The starting design was a nanobody that sat against a bacterial polymerase nucleotidyl transferase domain-containing protein, using all three CDRs. Its structures and all the outcomes here were computed, with no measured affinity behind them.

Target sequence: MHPAIQQYQPAIAELCRRYHVRKLEVFGSAARGSDFDPALSDADFLVEFASEGQAPSLHAFFGLRRELEQLIGREVDLAETAALRNPYVRAKIEQSRELVYAA

Starting nanobody: AVQLQASGGGFVQPGGSLRLSCAASGFTFRIRDMGWFRQAPGKEREFVSYILIKLESEYYEDSVKGRFTISRDNSKNTVYLQMNSLRAEDTATYYCAAETYNREDFETYIYWGQGTQVTVSS

This is the structural model for those sequences.
């Protein structure tokens, strides 16, 4: 995990608690670190919400993304693990995912 | 100039189908997501469906799951909403939206198209 993301880990944990996140992972260049450009790279996250057998609300998903962007100061792409339908995208993510927060 | 051109609305009987399209042009920042909202007379605008372009993830309001499908073309500048099994409660003005992130001010911006009317009536 690149230091440009890692430095926010305690604050990310607070966001995750407020939004009832069960697990948050980083993937792509932010997870690899070696090809992350601090000036240009976005930060990509996978989220699993604490579920009572229901999908998260639109408010929770987009609210979390917005607050992560404000916190980290860069563009964030957020996806629910269960909502990934492209197997090629899923396979590429599996190559580089790293845990950021677990409840 | 940024433009979102929505089309494909019309009159249809219950159980019928319509396909909405939204073409985006004039954006200088990457479009992160595109989608659809709707507003019936006397009601608040509500979320219908969104597609996250980079990750190819699709989200639907519960009342439209299984009936509506969002998609985009290979050029990545046009999204569609295939609406099947239409009901009277789907009657609304449908608005296309696009969202960008501006790294100069670290803000998210939402752009709206003009609405297209969908009327489901026997």

Numbering runs sequentially along each chain, without an antibody scheme. The binder's Arg30, Arg32 and Lys54 paired with acidic target residues, while its Asp33 and Glu99 met target Arg65. Its framework Phe47 and CDR2 residues Tyr50 and Leu52 covered the target's helical Leu58, Phe61 and Phe62. Each trial was built on the baseline, the best design so far, and only mutations from a trial that beat it were kept.

## Trial 1: S57I

S57I, in CDR2, left predicted affinity about the same. Isoleucine rested against target Ala79, Ala83 and Leu84, which serine had only grazed. Extra hydrophobic contact alone was apparently not enough here.

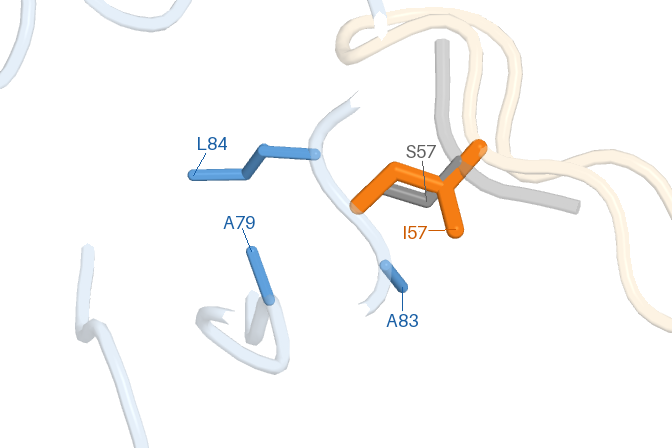
S57I, with the old side chain gray, the new one orange, and target Ala79, Ala83 and Leu84 blue. In every panel, a dashed line is a polar contact in that particular model; the description keeps to bonds found in a majority of the models.

## Trial 2: S57N, E58T, Y109S

Computed binding held level with S57N, E58T and Y109S. Asparagine lay against target Ala79 and Ala83, threonine remained peripheral, and binder position 109 made no lasting contact either way. Hydrogen bonds to target Val76 and Glu69 disappeared elsewhere, perhaps offsetting the packing.

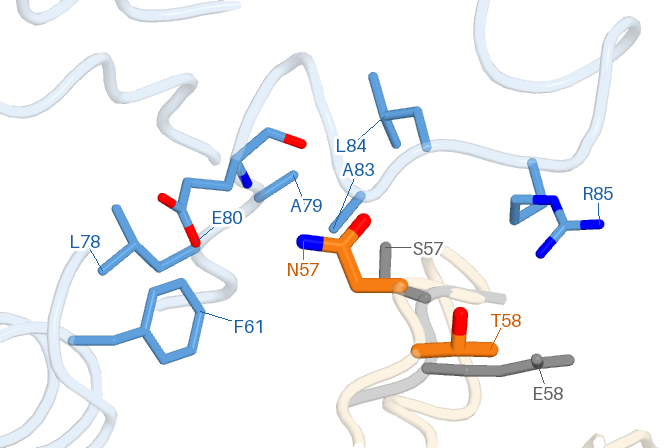
S57N and E58T beside target Ala79, Ala83 and Arg85.

## Trial 3: Y101L

The CDR3 mutation Y101L was computed to be roughly neutral. Tyrosine had touched target Glu69, Arg74 and Glu75 and hydrogen-bonded to the Arg74 backbone; leucine kept only Glu75. A new salt bridge from binder Arg103 to target Asp42 may have compensated.

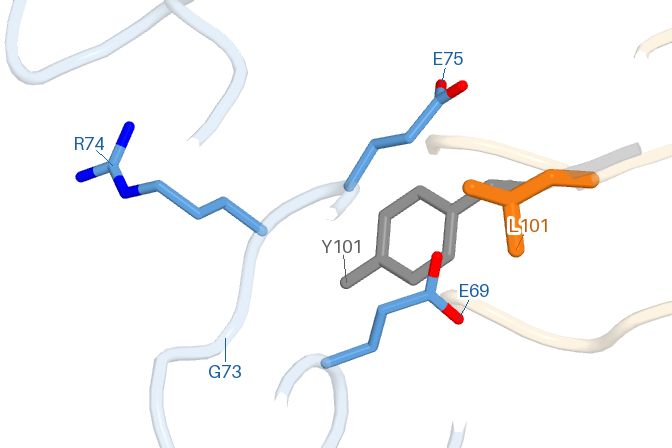
Y101L with target Glu69, Arg74 and Glu75.

## Trial 4: R32E, R103S

R32E with R103S came out far behind in the prediction, and the binder could not be placed reliably. Its Arg103 had only brushed target Leu40, whereas its Arg32 had engaged target Glu69 and the Val76 backbone. Reversing the charge beside Glu69 seemed the likelier cause.

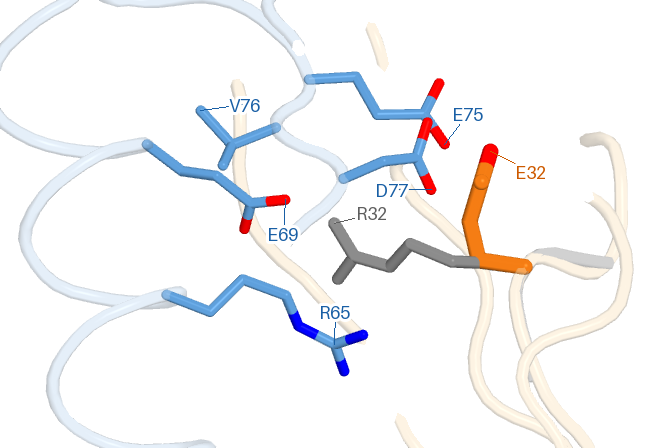
R32E laid onto the earlier design's pose, near target Arg65, Glu69 and Val76.

## Trial 5: E58T, D105Y

Pairing E58T with D105Y made little difference to predicted affinity. Threonine gained a backbone hydrogen bond with target Ala83 and leaned on Arg85, while binder position 105 stayed unengaged. The binder's Thr108 lost its bond to target Glu69.

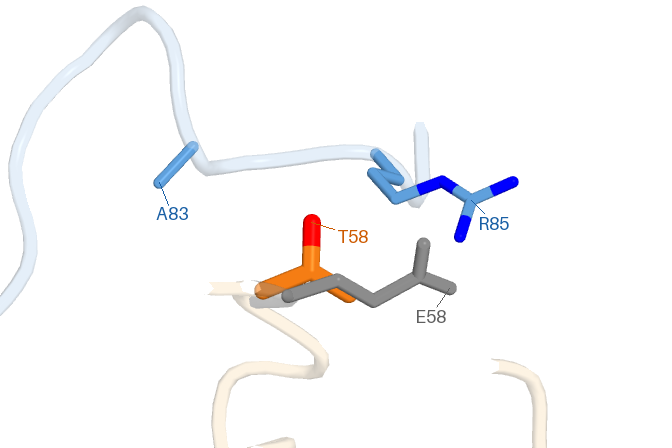
E58T beside target Ala83 and Arg85.

## Trial 6: Y101F

Y101F was predicted to improve binding and entered the baseline. Removing the hydroxyl cost the bond to the target's Arg74 backbone, but the ring stayed on Glu69 and Glu75. Binder Arg32 gained a salt bridge to target Glu75, and binder Phe106 a backbone hydrogen bond to target Arg66. Since leucine had been neutral, the site may prefer an aromatic ring with no hydroxyl to accommodate.

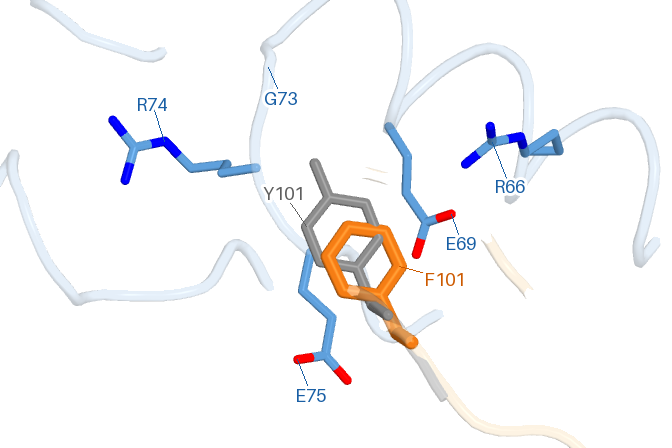
Y101F among target Arg66, Glu69, Arg74 and Glu75.

## Trial 7: K54L, F101L

Computed binding went down with K54L and F101L. The lysine had bridged target Asp42, Asp44 and Asp77, whereas its replacement scarcely reached Asp77. Binder Leu101 still touched target Glu69 and Glu75, so leaving the acidic cluster without its counterion probably mattered more.

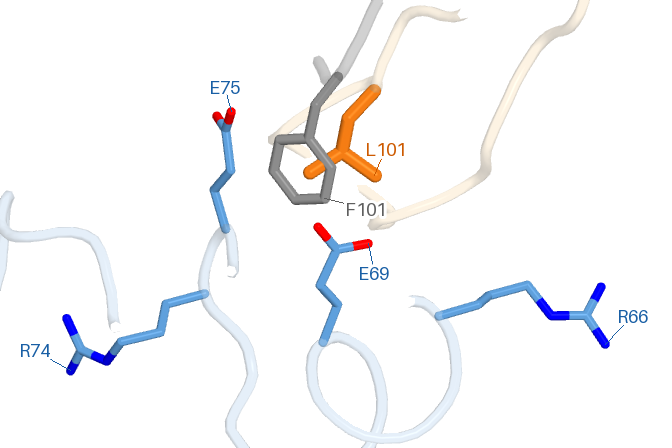
F101L near target Glu69 and Glu75.

## Trial 8: S57D, E99Y, F101Y

Together, S57D, E99Y and F101Y were computed to be unfavorable. Binder Asp57 and Tyr101 added contact with target Leu84 and Arg74, respectively, but tyrosine at CDR3 position 99 gave up the salt bridge to target Arg65. That loss, along with lost bonds to target Arg66, plausibly outweighed the packing.

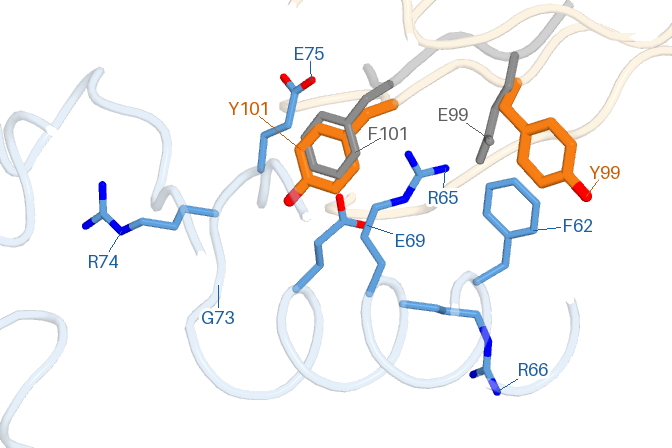
F101Y and E99Y with target Phe62, Arg65, Glu69 and Arg74.

## Trial 9: L55F, S57Q, F106V

Predicted affinity increased with L55F, S57Q and F106V, and all three were carried forward. In CDR2, phenylalanine kept leucine's contacts with target Phe27 and Asp77 and spread onto Asp44, Leu78, Ala79 and Val89. Glutamine, longer than serine, hydrogen-bonded to the target backbone at Leu78 and Glu80. In CDR3, valine preserved the backbone bond to target Arg66. The CDR2 changes looked the likelier contributors, though neither was tested alone.

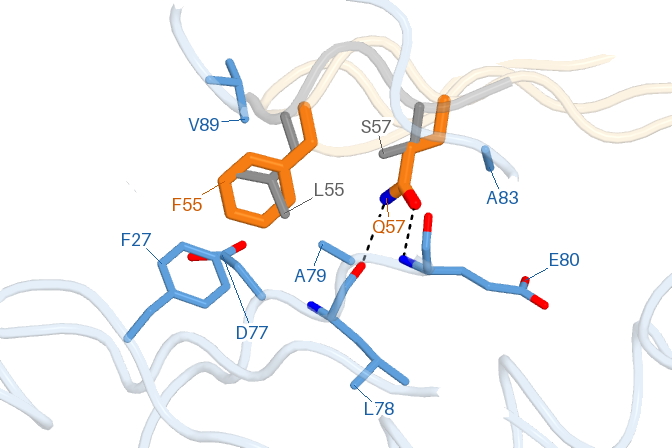
L55F and S57Q against target Phe27, Leu78, Glu80 and Val89.

## Trial 10: K54Y, F101R, T108Y

K54Y, F101R and T108Y were predicted to impair binding severely. Binder Tyr54 left the aspartate cluster for target Asn86, Val89 and Lys92. The binder's Arg101 and Tyr108 both bonded to target Glu75, which apparently could not repay the lost lysine bridges and phenylalanine packing.

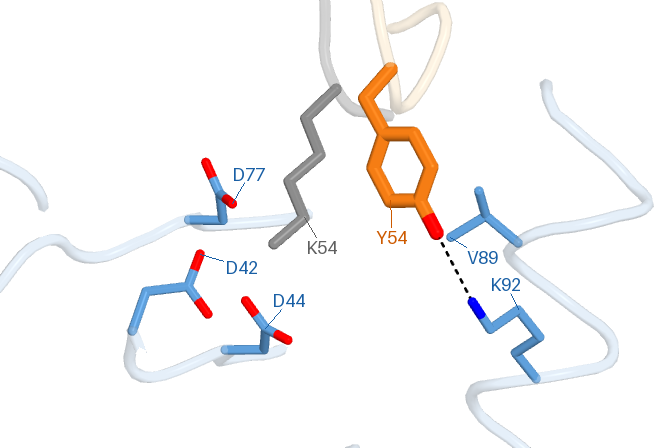
K54Y with target Asp42, Asp44, Asp77, Val89 and Lys92.

## Trial 11: E99D, F101Y, V106F

The combination of E99D, F101Y and V106F came out behind in the prediction. All three positions kept their partners, including the shorter acid's salt bridge to target Arg65, so the contacts did not explain the decline.

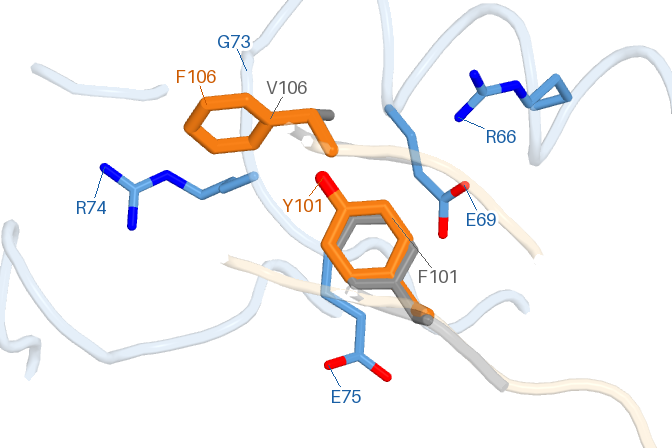
F101Y and V106F near target Arg66, Gly73 and Arg74.

## Trial 12: R30N, E99Q, F101V

With R30N, E99Q and F101V, predicted affinity decreased. The neutral amides gave up salt bridges to target Glu75 and Arg65, respectively, and valine retained only Glu75 among the ring's target partners. Any of these losses could have contributed.

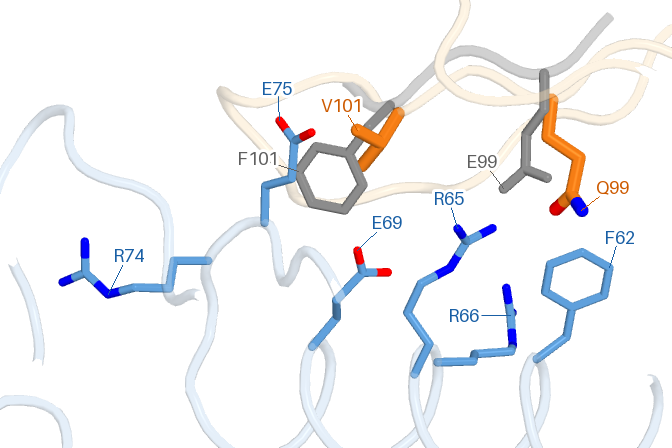
F101V and E99Q beside target Arg65, Glu69 and Glu75.

## Trial 13: E56Q, E99Y

E56Q and E99Y sent computed binding down. Glutamine hydrogen-bonded to target Asn86, where glutamate had rested, but tyrosine found no stable partner. Suspicion again fell on the missing salt bridge to target Arg65.

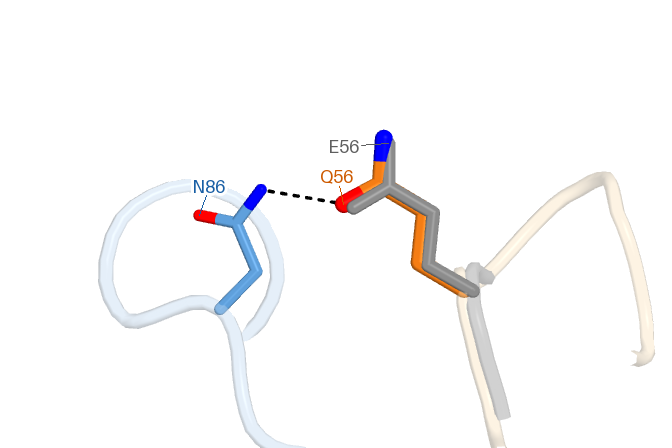
E56Q beside target Asn86.

## Trial 14: L52V, Q57W

L52V plus Q57W was computed to be unfavorable. Valine still touched target Phe61 and Phe62. Tryptophan bonded to target Glu80 and reached Ala82, but lost glutamine's hydrogen bonds to the target backbone, a plausible cost.

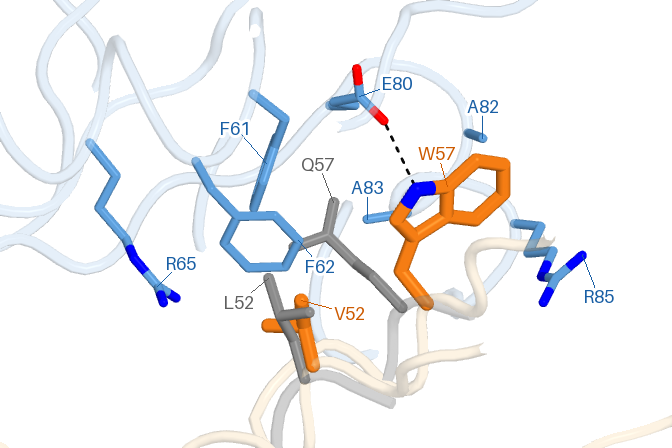
Q57W and L52V with target Phe61, Phe62, Glu80 and Ala82.

## Trial 15: F55L, Q57S, F101Y

Restoring starting residues through F55L, Q57S and F101Y was predicted to impair binding. Leucine no longer reached target Asp44, Leu78 or Val89, and serine lost the backbone bonds to Leu78 and Glu80. Tyrosine's new bond to the target's Glu75 backbone evidently did not compensate.

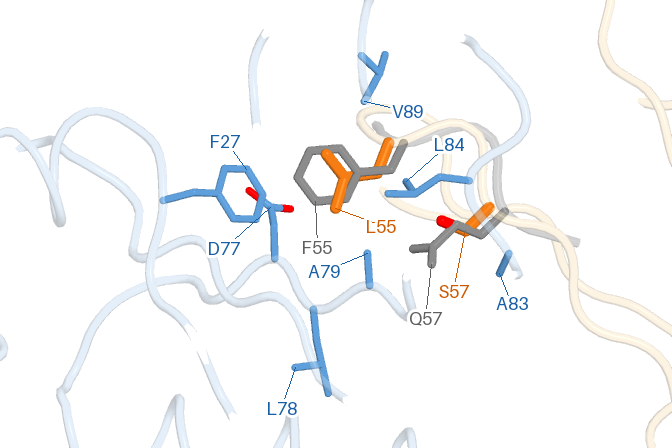
F55L and Q57S near target Phe27, Leu78, Ala83 and Val89.

## Trial 16: L52I, T108P

L52I and T108P came out ahead in the prediction, giving a new baseline. Isoleucine kept leucine's partners, target Phe61 and Phe62, while proline settled against target Arg66, which threonine had only skimmed. A better hydrophobic fit or a stiffer CDR3 could have been responsible.

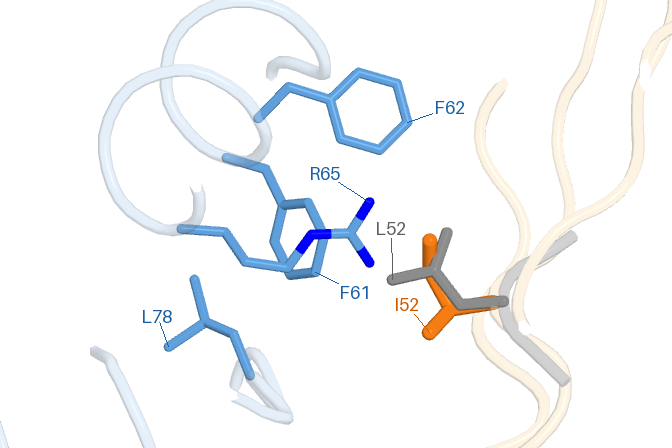
L52I against target Phe61 and Phe62.

## Trial 17: I52T, Q57S, F101Y

Predicted affinity decreased sharply with I52T, Q57S and F101Y. The smaller, more polar threonine lost target Phe62, and serine surrendered the bonds to the target's Leu78 and Glu80 backbone. Tyrosine kept the ring's contacts, suggesting that much of the damage lay in CDR2.

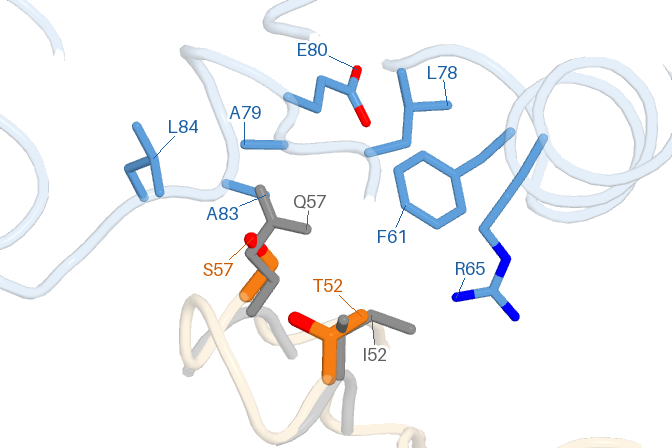
Q57S and I52T with target Phe61, Leu78, Glu80 and Ala83.

## Trial 18: I52Y

I52Y alone was computed to be strongly unfavorable. Tyrosine kept target Phe61 but left Phe62, hydrogen-bonding to Asp77 and the Leu78 backbone. A compact hydrophobic fit against both target rings seemed to matter more than added polar bonds.

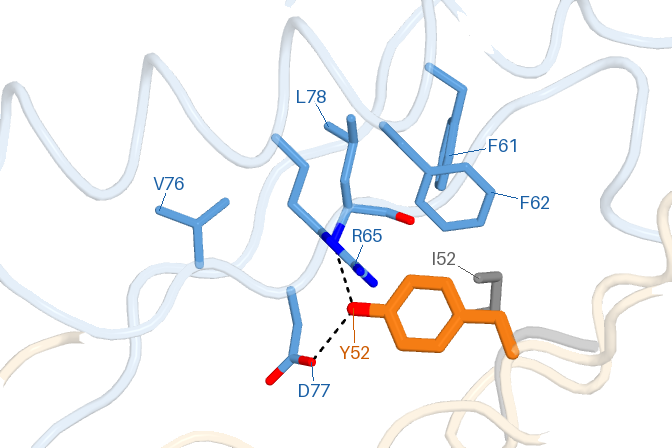
I52Y among target Phe61, Phe62, Asp77 and Leu78.

## Trial 19: R32D, Y50E, I52M

Computed binding went down steeply with R32D, Y50E and I52M, leaving no trustworthy model of the complex. The arginine had paired with target Glu69 and Glu75, while the tyrosine and isoleucine had covered target Leu58, Phe61 and Phe62. Acid facing acid, and a charge on that hydrophobic patch, were both plausible causes.

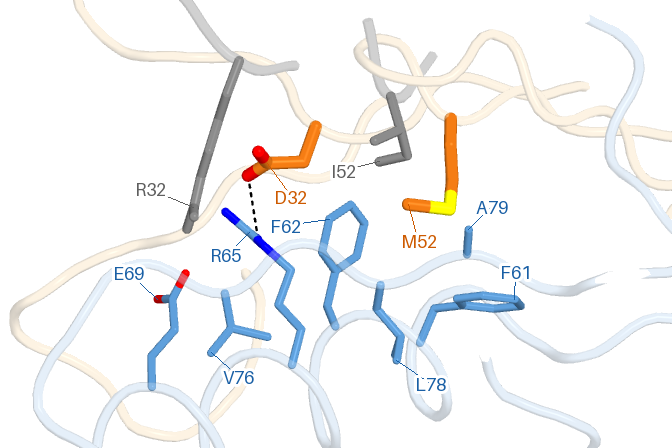
I52M and R32D with target Phe61, Phe62, Arg65 and Glu69.

## The resulting design

The best design came from trial 16, carried L52I, L55F, S57Q, Y101F, F106V and T108P, and came out far ahead of the start in the prediction.

Final sequence: AVQLQASGGGFVQPGGSLRLSCAASGFTFRIRDMGWFRQAPGKEREFVSYIIIKFEQEYYEDSVKGRFTISRDNSKNTVYLQMNSLRAEDTATYYCAAETFNREDVEPYIYWGQGTQVTVSS

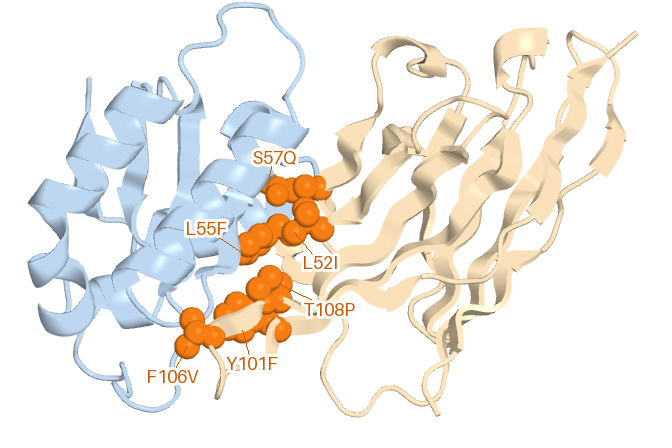
The final complex, with the target pale blue, the binder pale orange and side chains changed from the start as orange spheres.

The predictions favored a hydrophobic center flanked by matched charges. In CDR2, that meant Tyr50 and an aliphatic Ile52 over the target's helical patch, an aromatic Phe55 reaching target Phe27 and Val89, and a Gln57 amide long enough to bond to the target backbone. In CDR3, phenylalanine was preferred at 101, while Val106 and Pro108, both contacting target Arg66, were supported only in combination with other mutations.

Around that center, the favored binder kept Arg30, Arg32 and Lys54 facing the target's acids, and Asp33 and Glu99 facing target Arg65. The predictions argued against threonine or tyrosine at binder position 52 and, from combined mutations, against acids at 32 or 50 and against replacing Lys54 or Glu99.